User: How does an antibody grip a surface where arginines and lysines lie beside small hydrophobic side chains? The target is a HotDog ACOT-type domain-containing protein from unclassified Spirochaetota, and the binder is an Fv.

Target sequence: MSEEFGLTDRFVVMPREANHYGNVHGGEIMHAADNLAYLIASRYSRKNVVTAKVNELNFRAPVRIGDMVELDGRISRVGRSSMDITICIRAEKLKTGEVFEVADACFTMVAVDENGKPVPIKEK

Starting Fv: VH: EVQLVQSGAEVKKPGSSVKVSCKASGYTILYSAMHWVRQAPGQSLEWIGYIRTATGRTDYNQKFKNRATLTVDNPTNTAYMELSSLRSEDTAFYYCVNEGEEGDYWGQGTLVTVSS VL: DIQLTQSPSTLSASVGDRVTITCRASESINENIPVDYTWFQQKPGKAPKLLMYATDYLQSGVPSRFSGSGSGTEFTLTISSLQPDDFATYYCQQDRILPYSFGQGTKVEVK

Structure prediction before any mutation:
């Protein structure tokens, strides 16, 4: 069985991350998710990594200013030069403690050399 | 010893379905991709699709998306490909291919013959 | 869809020859998004086996006489000194754009 590898990230939503109505832009959530996928894949492979694609993204609920966002990522597939990172995204309303599902995403990250050419994750 | 062992050859009539199994031994296929590839006699290889074994998510060659179904049963370390609405053009060797961190492993191939 | 065209389709060669097989993609593949260019070897009656991946990386157990190169729309497989075990059919593959695709094959046969 391949070892599970993952990381969790958290942040509180600030006003500049929200739209006019106080809801967080979906792009801010995706940026945080991409950063987490990069960190997981980079630390797993010890190589430079790039995002090749986002395979799935399902938003379930909006996030507002003052909510805490929690991103829980883990490796779900490892190939020759690529990794899938599955990220579950939840939020917490800090005043009430209510936790709710925000989104799920899957990122394909590719190990690359300094020129952007794919390289093996594991030396053979 | 890593092996992918596929189910035996099949002879099918047009319009029927076939389900090919691919059992891994000596290695777990979890956290990898299982591809299915076919090769008609004397012809090149054709990618059918793959399934990501940990999540069950699939991608298909659009040519087969309405007819091919890929599944995996992780407890038995076995993947399956089902192809429906068979035609004579589907006569081919069908291979499972495990793409994982350790490299690629190929099953021995399963000949599916479709004839009236 | 990306079509891969190999050249030559058939190559007659002798033991000791340097052999080069070229694979050309029908469209430019964006170099900012990494592509895993792959080569397989297949002998009659047997399943293909992985020879090279990531353009120029050898699979474990593959002799060092095999090498690969290329970028953009064209990549090559080279056998520096052909051996008796190398008479086979070779296929290239791309794994960036669905559906993944294979070249039509290059048969390397005894001259």
């Amino acid at each position: 069985m391949s070892e599970e590898f993952g990381l969790t990230d958290r942040f509180v939503v600030m006003p500049r991350e929200a739209n006019h109505y106080g809801n967080v832009h979906g792009g801010e959530i995706m940026h945080a998710a991409d950063n987490l996928a990069y960190l997981i894949a980079s630390r797993y492979s010890r190589k430079n990594v790039v995002t090749a694609k986002v395979n799935e993204l399902n938003f379930r609920a909006p996030v507002r200013i003052g909510d805490m966002v929690e991103l829980d990522g883990r490796i779900s597939r490892v190939g020759r030069s690529s990794m899938d990172i599955t990220i579950c995204i939840r939020a917490e309303k800090l005043k009430t403690g209510e936790v709710f599902e925000v989104a799920d995403a899957c990122f394909t990250m590719v190990a690359v050399d300094e020129n952007g050419k794919p390289v093996p994750i594991k030396e053979k | 010893e890593v092996q992918l062992v596929q189910s035996g050859a099949e002879v099918k009539k047009p319009g029927s379905s076939v389900k090919v199994s691919c059992k891994a031994s000596g290695y777990t296929i979890l956290y990898s991709a299982m591809h299915w590839v076919r090769q008609a006699p004397g012809q090149s290889l054709e990618w059918i699709g793959y399934i990501r074994t940990a999540t069950g998510r699939t991608d298909y060659n659009q040519k087969f998306k309405n007819r091919a179904t890929l599944t995996v049963d992780n407890p038995t370390n076995t993947a399956y490909m089902e192809l429906s609405s068979l035609r004579s053009e589907d006569t081919a060797f069908y291979y499972c291919v495990n793409e994982g961190e350790e490299g690629d492993y190929w099953g021995q191939g399963t000949l599916v013959t479709v004839s009236s | 869809d990306i079509q891969l065209t190999q050249s030559p389709s058939t190559l007659s060669a002798s033991v000791g020859d340097r052999v080069t097989i070229t694979c050309r993609a029908s469209e430019s593949i964006n170099e900012n998004i990494p592509v895993d260019y792959t080569w397989f070897q297949q002998k009659p009656g047997k399943a293909p086996k992985l020879l090279m991946y990531a353009t120029d990386y050898l699979q474990s157990g593959v002799p060092s006489r095999f090498s690969g190169s290329g970028s953009g729309t064209e990549f090559t497989l080279t056998i520096s000194s052909l051996q008796p075990d190398d008479f086979a059919t070779y296929y290239c593959q791309q794994d960036r754009i669905l559906p993944y695709s294979f070249g039509q094959g290059t048969k390397v046969e005894v001259k």

Reply: It has to cover nonpolar surface while compensating any charges it takes out of water. The structures and binding effects described here are all computed, not measured. Binder residues carry H: or L: for the heavy or light chain and are numbered sequentially along each; target residues have no prefix.

At the start, H:E99, H:D104, L:D36 and L:D95 form salt bridges with R80, in a target loop. H:Y31 pairs its backbone with V78, and L:P34 rests against V50, V110, V112 and P118.

User: What does H:R52→N/H:A54→F/H:E102→D do, across CDR-H2 and CDR-H3?

Reply: Predicted affinity is about unchanged, so the starting design remains the incumbent, the best so far. H:N52 gives up arginine's salt bridge to D84 but also removes a positive charge near K53 and R77. H:F54 lies against R74 and S76, where alanine only grazes S76, and H:D102 keeps the bridge to K122. Gains and losses may cancel.

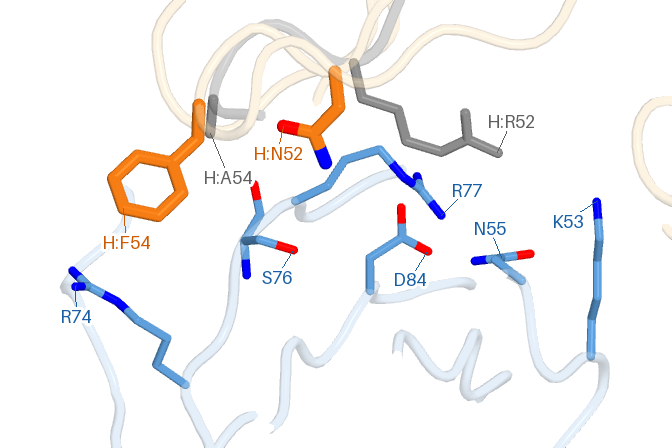
H:R52→N/H:A54→F near K53, R74, S76, R77 and D84, with old side chains gray, new ones orange and target residues blue. In every panel, a dashed line is a polar contact in that particular model; the description keeps to bonds found in a majority of the models.

User: And H:R52→T alone?

Reply: This variant is predicted to bind more tightly and becomes the incumbent. Threonine settles against R77, while H:R57 takes over the D84 bridge and meets N55. Relief of charge repulsion probably helps, but the asparagine variant removes the same charge without a net gain, so threonine's fit may matter too.

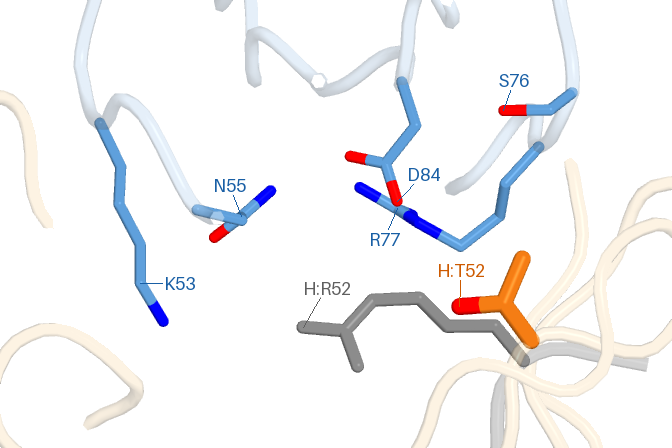
H:R52→T with K53, N55, S76, R77 and D84.

User: What about H:S32→W in CDR-H1?

Reply: Predicted affinity falls, and serine stays. Serine brushes R77 and V78, whereas tryptophan finds no lasting partner. Contacts appear elsewhere, including a bridge from H:E99 to R77, but H:R57 loses D84. The bulky ring may rearrange its neighbours while contributing little itself.

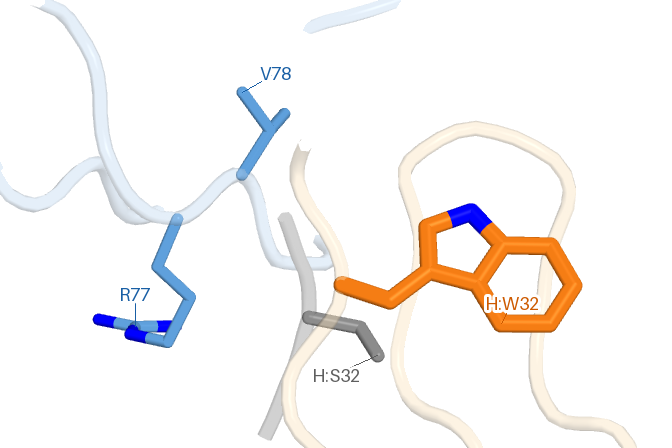
H:S32→W beside R77 and V78.

User: How does H:D59→E/H:E99→P/L:V35→T fare, in CDR-H2, CDR-H3 and CDR-L1?

Reply: It is predicted to bind more weakly and is dropped. The Fv adopts a different pose, and proline cannot reproduce the salt bridge from H:E99 to R80. H:E59 trades a faint contact with K53 for one with S76, and L:T35 loses valine's light touch on P118. The missing bridge is a plausible cause, though no edit is isolated.

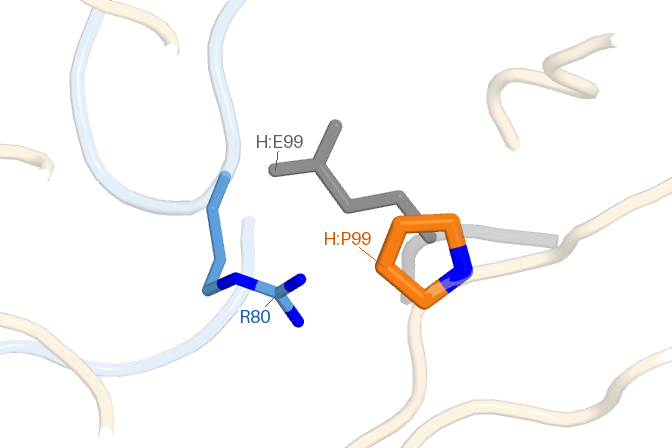
H:E99→P near R80, with the old binder laid onto the new pose.

User: What happens with H:Y31→T/H:E99→K/L:A54→Y, in CDR-H1, CDR-H3 and CDR-L2?

Reply: Predicted affinity falls sharply, and the incumbent stands. The variant cannot be placed reliably, so its contacts are unknown. In the incumbent, H:Y31 engages E3, S76 and V78, H:E99 pairs with R80, and L:A54 sits against P118 with a backbone hydrogen bond to K117. Lysine could repel R80, while the other edits could remove aromatic packing or crowd a close approach.

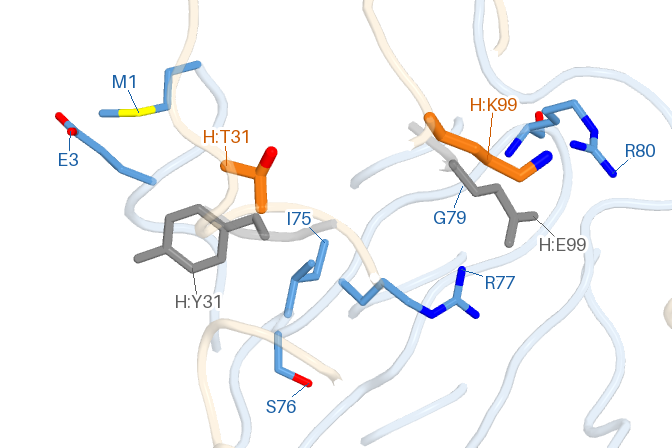
H:Y31→T/H:E99→K laid onto the earlier design's pose, near E3, S76, R77 and R80.

User: What does H:E102→D do by itself?

Reply: Predicted binding holds level, so glutamate stays. In this incumbent it only skims K122, whereas aspartate forms a salt bridge there, and L:R96 gains contact with A52. Exposed ion pairs often yield little because water already solvates both partners, which may apply here.

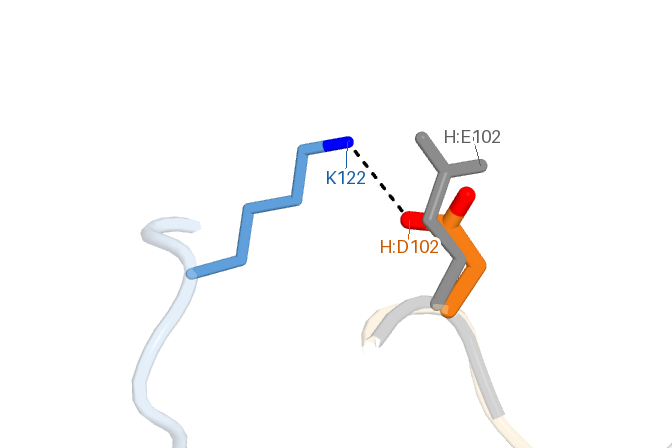
H:E102→D beside K122.

User: And H:Y50→H/H:R57→N/L:D36→H, in CDR-H2 and CDR-L1?

Reply: Much weaker binding is predicted, and the variant is set aside. No trustworthy arrangement of the complex emerges. H:Y50 hardly reaches K53 in the incumbent, but H:R57 bridges to D84 and L:D36 to R80. Asparagine and a mostly neutral histidine would probably forfeit those pairings, though their separate costs are unknown.

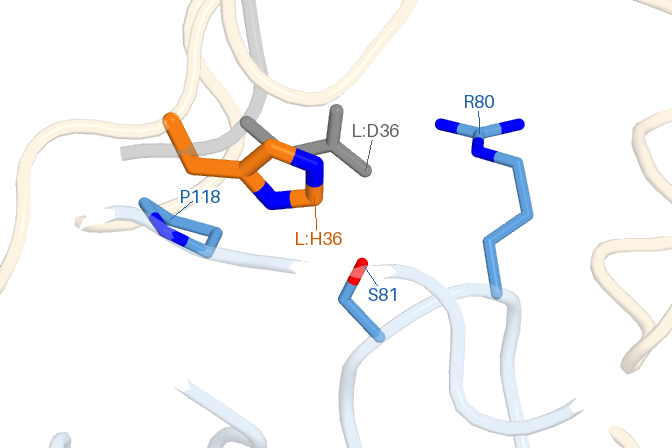
L:D36→H with R80, S81 and P118.

User: What comes of L:I33→T in CDR-L1?

Reply: Predicted affinity scarcely moves, leaving the incumbent in place. Isoleucine has marginal contact with A52, threonine has no persistent contact, and L:A54 slips off P118. There seems to be little isoleucine packing to lose.

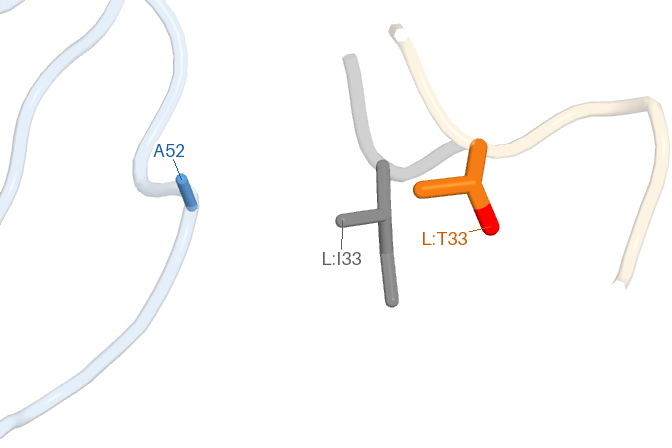
L:I33→T near A52.

User: How about H:G100→N in CDR-H3?

Reply: Predicted affinity rises, making this variant the incumbent. Glycine and asparagine both merely graze V78, G79 and R80, so the contacts do not explain the gain.

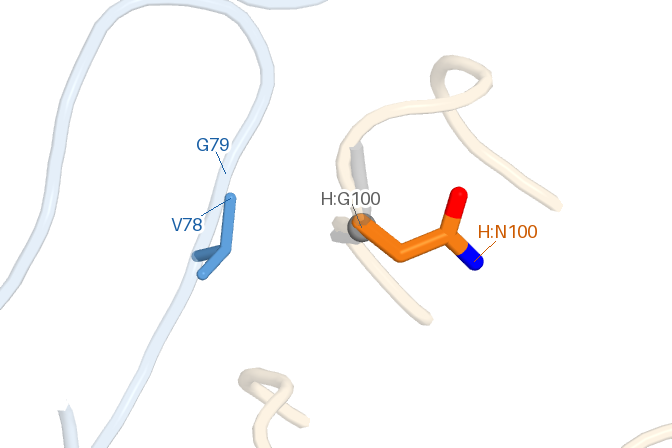
H:G100→N beside V78 and G79.

User: What does L:P34→G do in CDR-L1?

Reply: The variant is predicted to bind about as tightly, and proline is kept. Its packing against V50, V110, V112 and P118 gives way to a backbone hydrogen bond between glycine and G116. Meanwhile L:I33 reaches V50 and L:T38 hydrogen-bonds to R80, which may compensate.

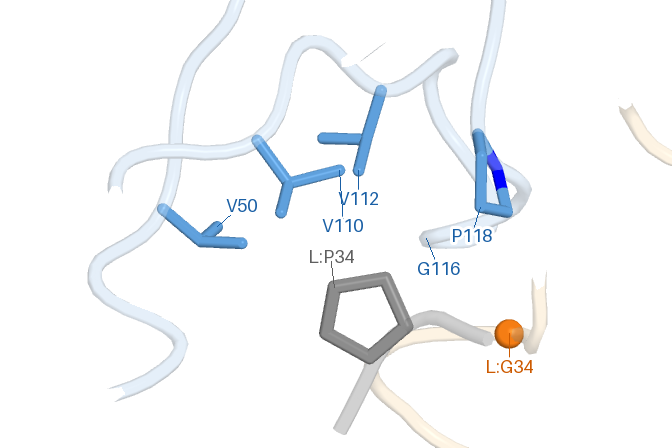
L:P34→G with V50, V110, V112, G116 and P118.

User: And L:I97→A in CDR-L3?

Reply: No appreciable change in affinity is predicted, so the edit is not carried forward. Neither side chain holds a contact with the target, which suggests a peripheral position. L:T38 again gains a hydrogen bond to R80, without evident benefit.

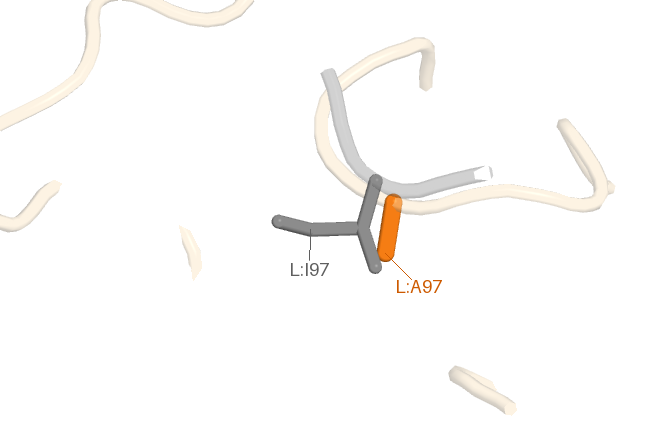
L:I97→A, with no target residue close enough to draw.

User: What about H:A54→D/L:I33→P/L:D36→E, in CDR-H2 and CDR-L1?

Reply: Tighter binding is predicted, and all three edits enter the incumbent. H:D54 keeps alanine's contact with S76 and adds a salt bridge to R74 on the same strand. L:P33 covers V50, A52, V110, V112 and P118, a nonpolar patch suited to its ring and previously covered largely by L:P34. The longer L:E36 pairs with K117 instead of R80 and leans on P118.

Elsewhere, H:E101 gains a hydrogen bond to the M1 backbone, while packing loosens between H:T52 and R77, H:R57 and E56, and H:E99 and G79. Better charge matching and hydrophobic fit may both contribute, but the credit belongs to the set.

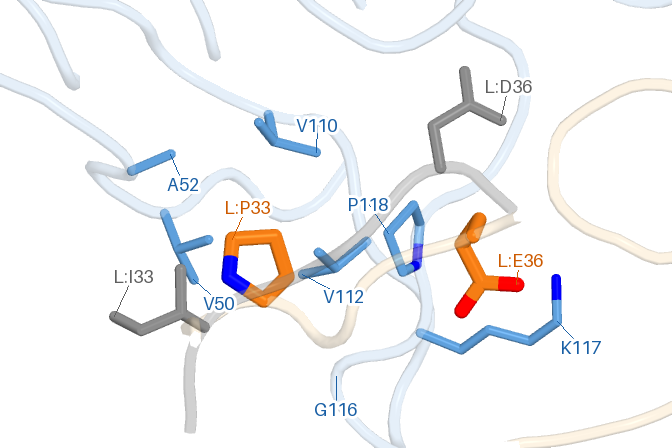
L:I33→P/L:D36→E with V50, A52, V110, V112, K117 and P118.

User: How does H:T52→P/H:R57→P/L:Y53→F fare, in CDR-H2 and the light framework?

Reply: Predicted affinity falls, so the incumbent is retained. The pose shifts and neither proline engages the target, which removes the H:R57 contacts with N55 and D84. L:F53 keeps tyrosine's contact with R80 but loses P120. H:Y31 also lets go of M1 and E3, and H:E101 of M1. The prolines may distort CDR-H2, though the missing hydroxyl could also matter.

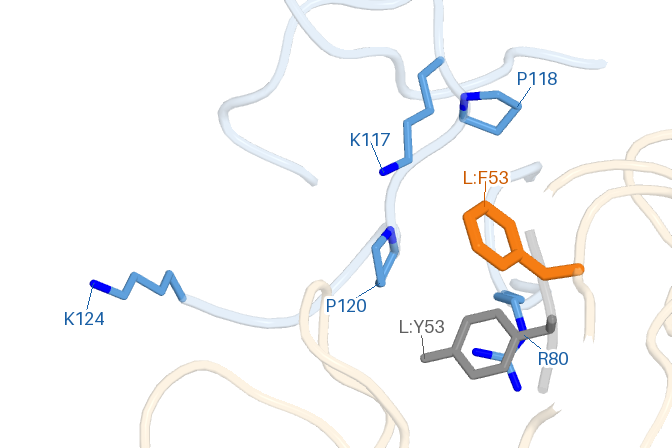
L:Y53→F with R80, K117, P118, P120 and K124.

User: What does L:P34→G do now that its neighbour is L:P33?

Reply: Predicted affinity is essentially the same, and proline stays. Either residue only brushes G116 and P118, while H:T52 regains R77 and H:E99 regains G79. With L:P33 covering the hydrophobic patch, the adjacent ring appears dispensable.

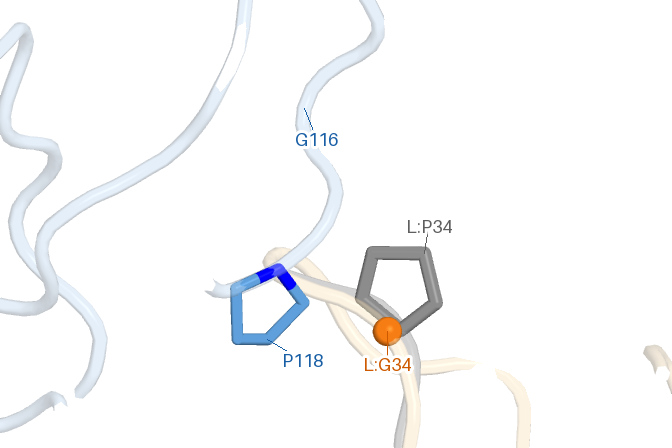
L:P34→G near G116 and P118.

User: Which design is best overall?

Reply: It is the incumbent carrying H:R52→T/H:A54→D/H:G100→N/L:I33→P/L:D36→E. It is predicted to bind far more tightly than the starting Fv, with a confidently modelled interface.

Final Fv: VH: EVQLVQSGAEVKKPGSSVKVSCKASGYTILYSAMHWVRQAPGQSLEWIGYITTDTGRTDYNQKFKNRATLTVDNPTNTAYMELSSLRSEDTAFYYCVNENEEGDYWGQGTLVTVSS VL: DIQLTQSPSTLSASVGDRVTITCRASESINENPPVEYTWFQQKPGKAPKLLMYATDYLQSGVPSRFSGSGSGTEFTLTISSLQPDDFATYYCQQDRILPYSFGQGTKVEVK

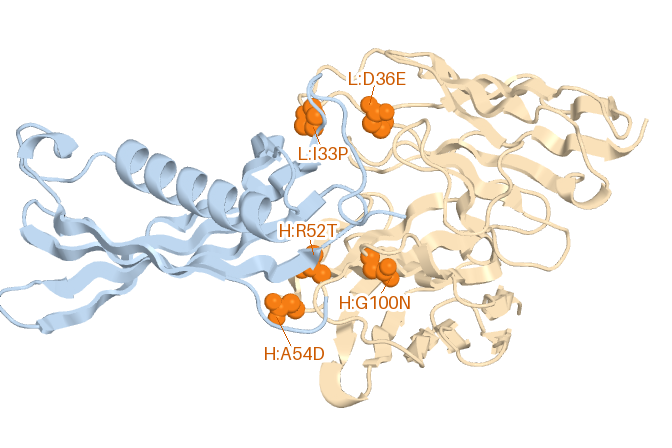
The whole final complex, with the target pale blue, the binder pale orange and side chains that differ from the start as orange spheres.

User: What does this target want from a binder?

Reply: The predictions favor carboxylates facing its basic residues: H:E99, H:D104 and L:D95 at R80, L:E36 and L:D56 at K117, H:D54 at R74, and either acid at H:102 for K122. The target's D84 takes the opposite charge from H:R57, with a small, neutral threonine preferred nearby at H:52. Asparagine is favored over glycine at H:100, for unclear reasons.

For packing, the favored design puts a compact nonpolar ring, L:P33, on the valine-rich patch. Its tyrosines lie along the target, H:Y31 by S76 and the N-terminus, and L:Y53 and L:Y57 by P120.

The predictions argue against arginine at H:52 and tryptophan at H:32. On the less specific evidence of combined edits, they also discourage prolines at H:52 and H:57, and removing the charges at H:57, H:99 or L:36.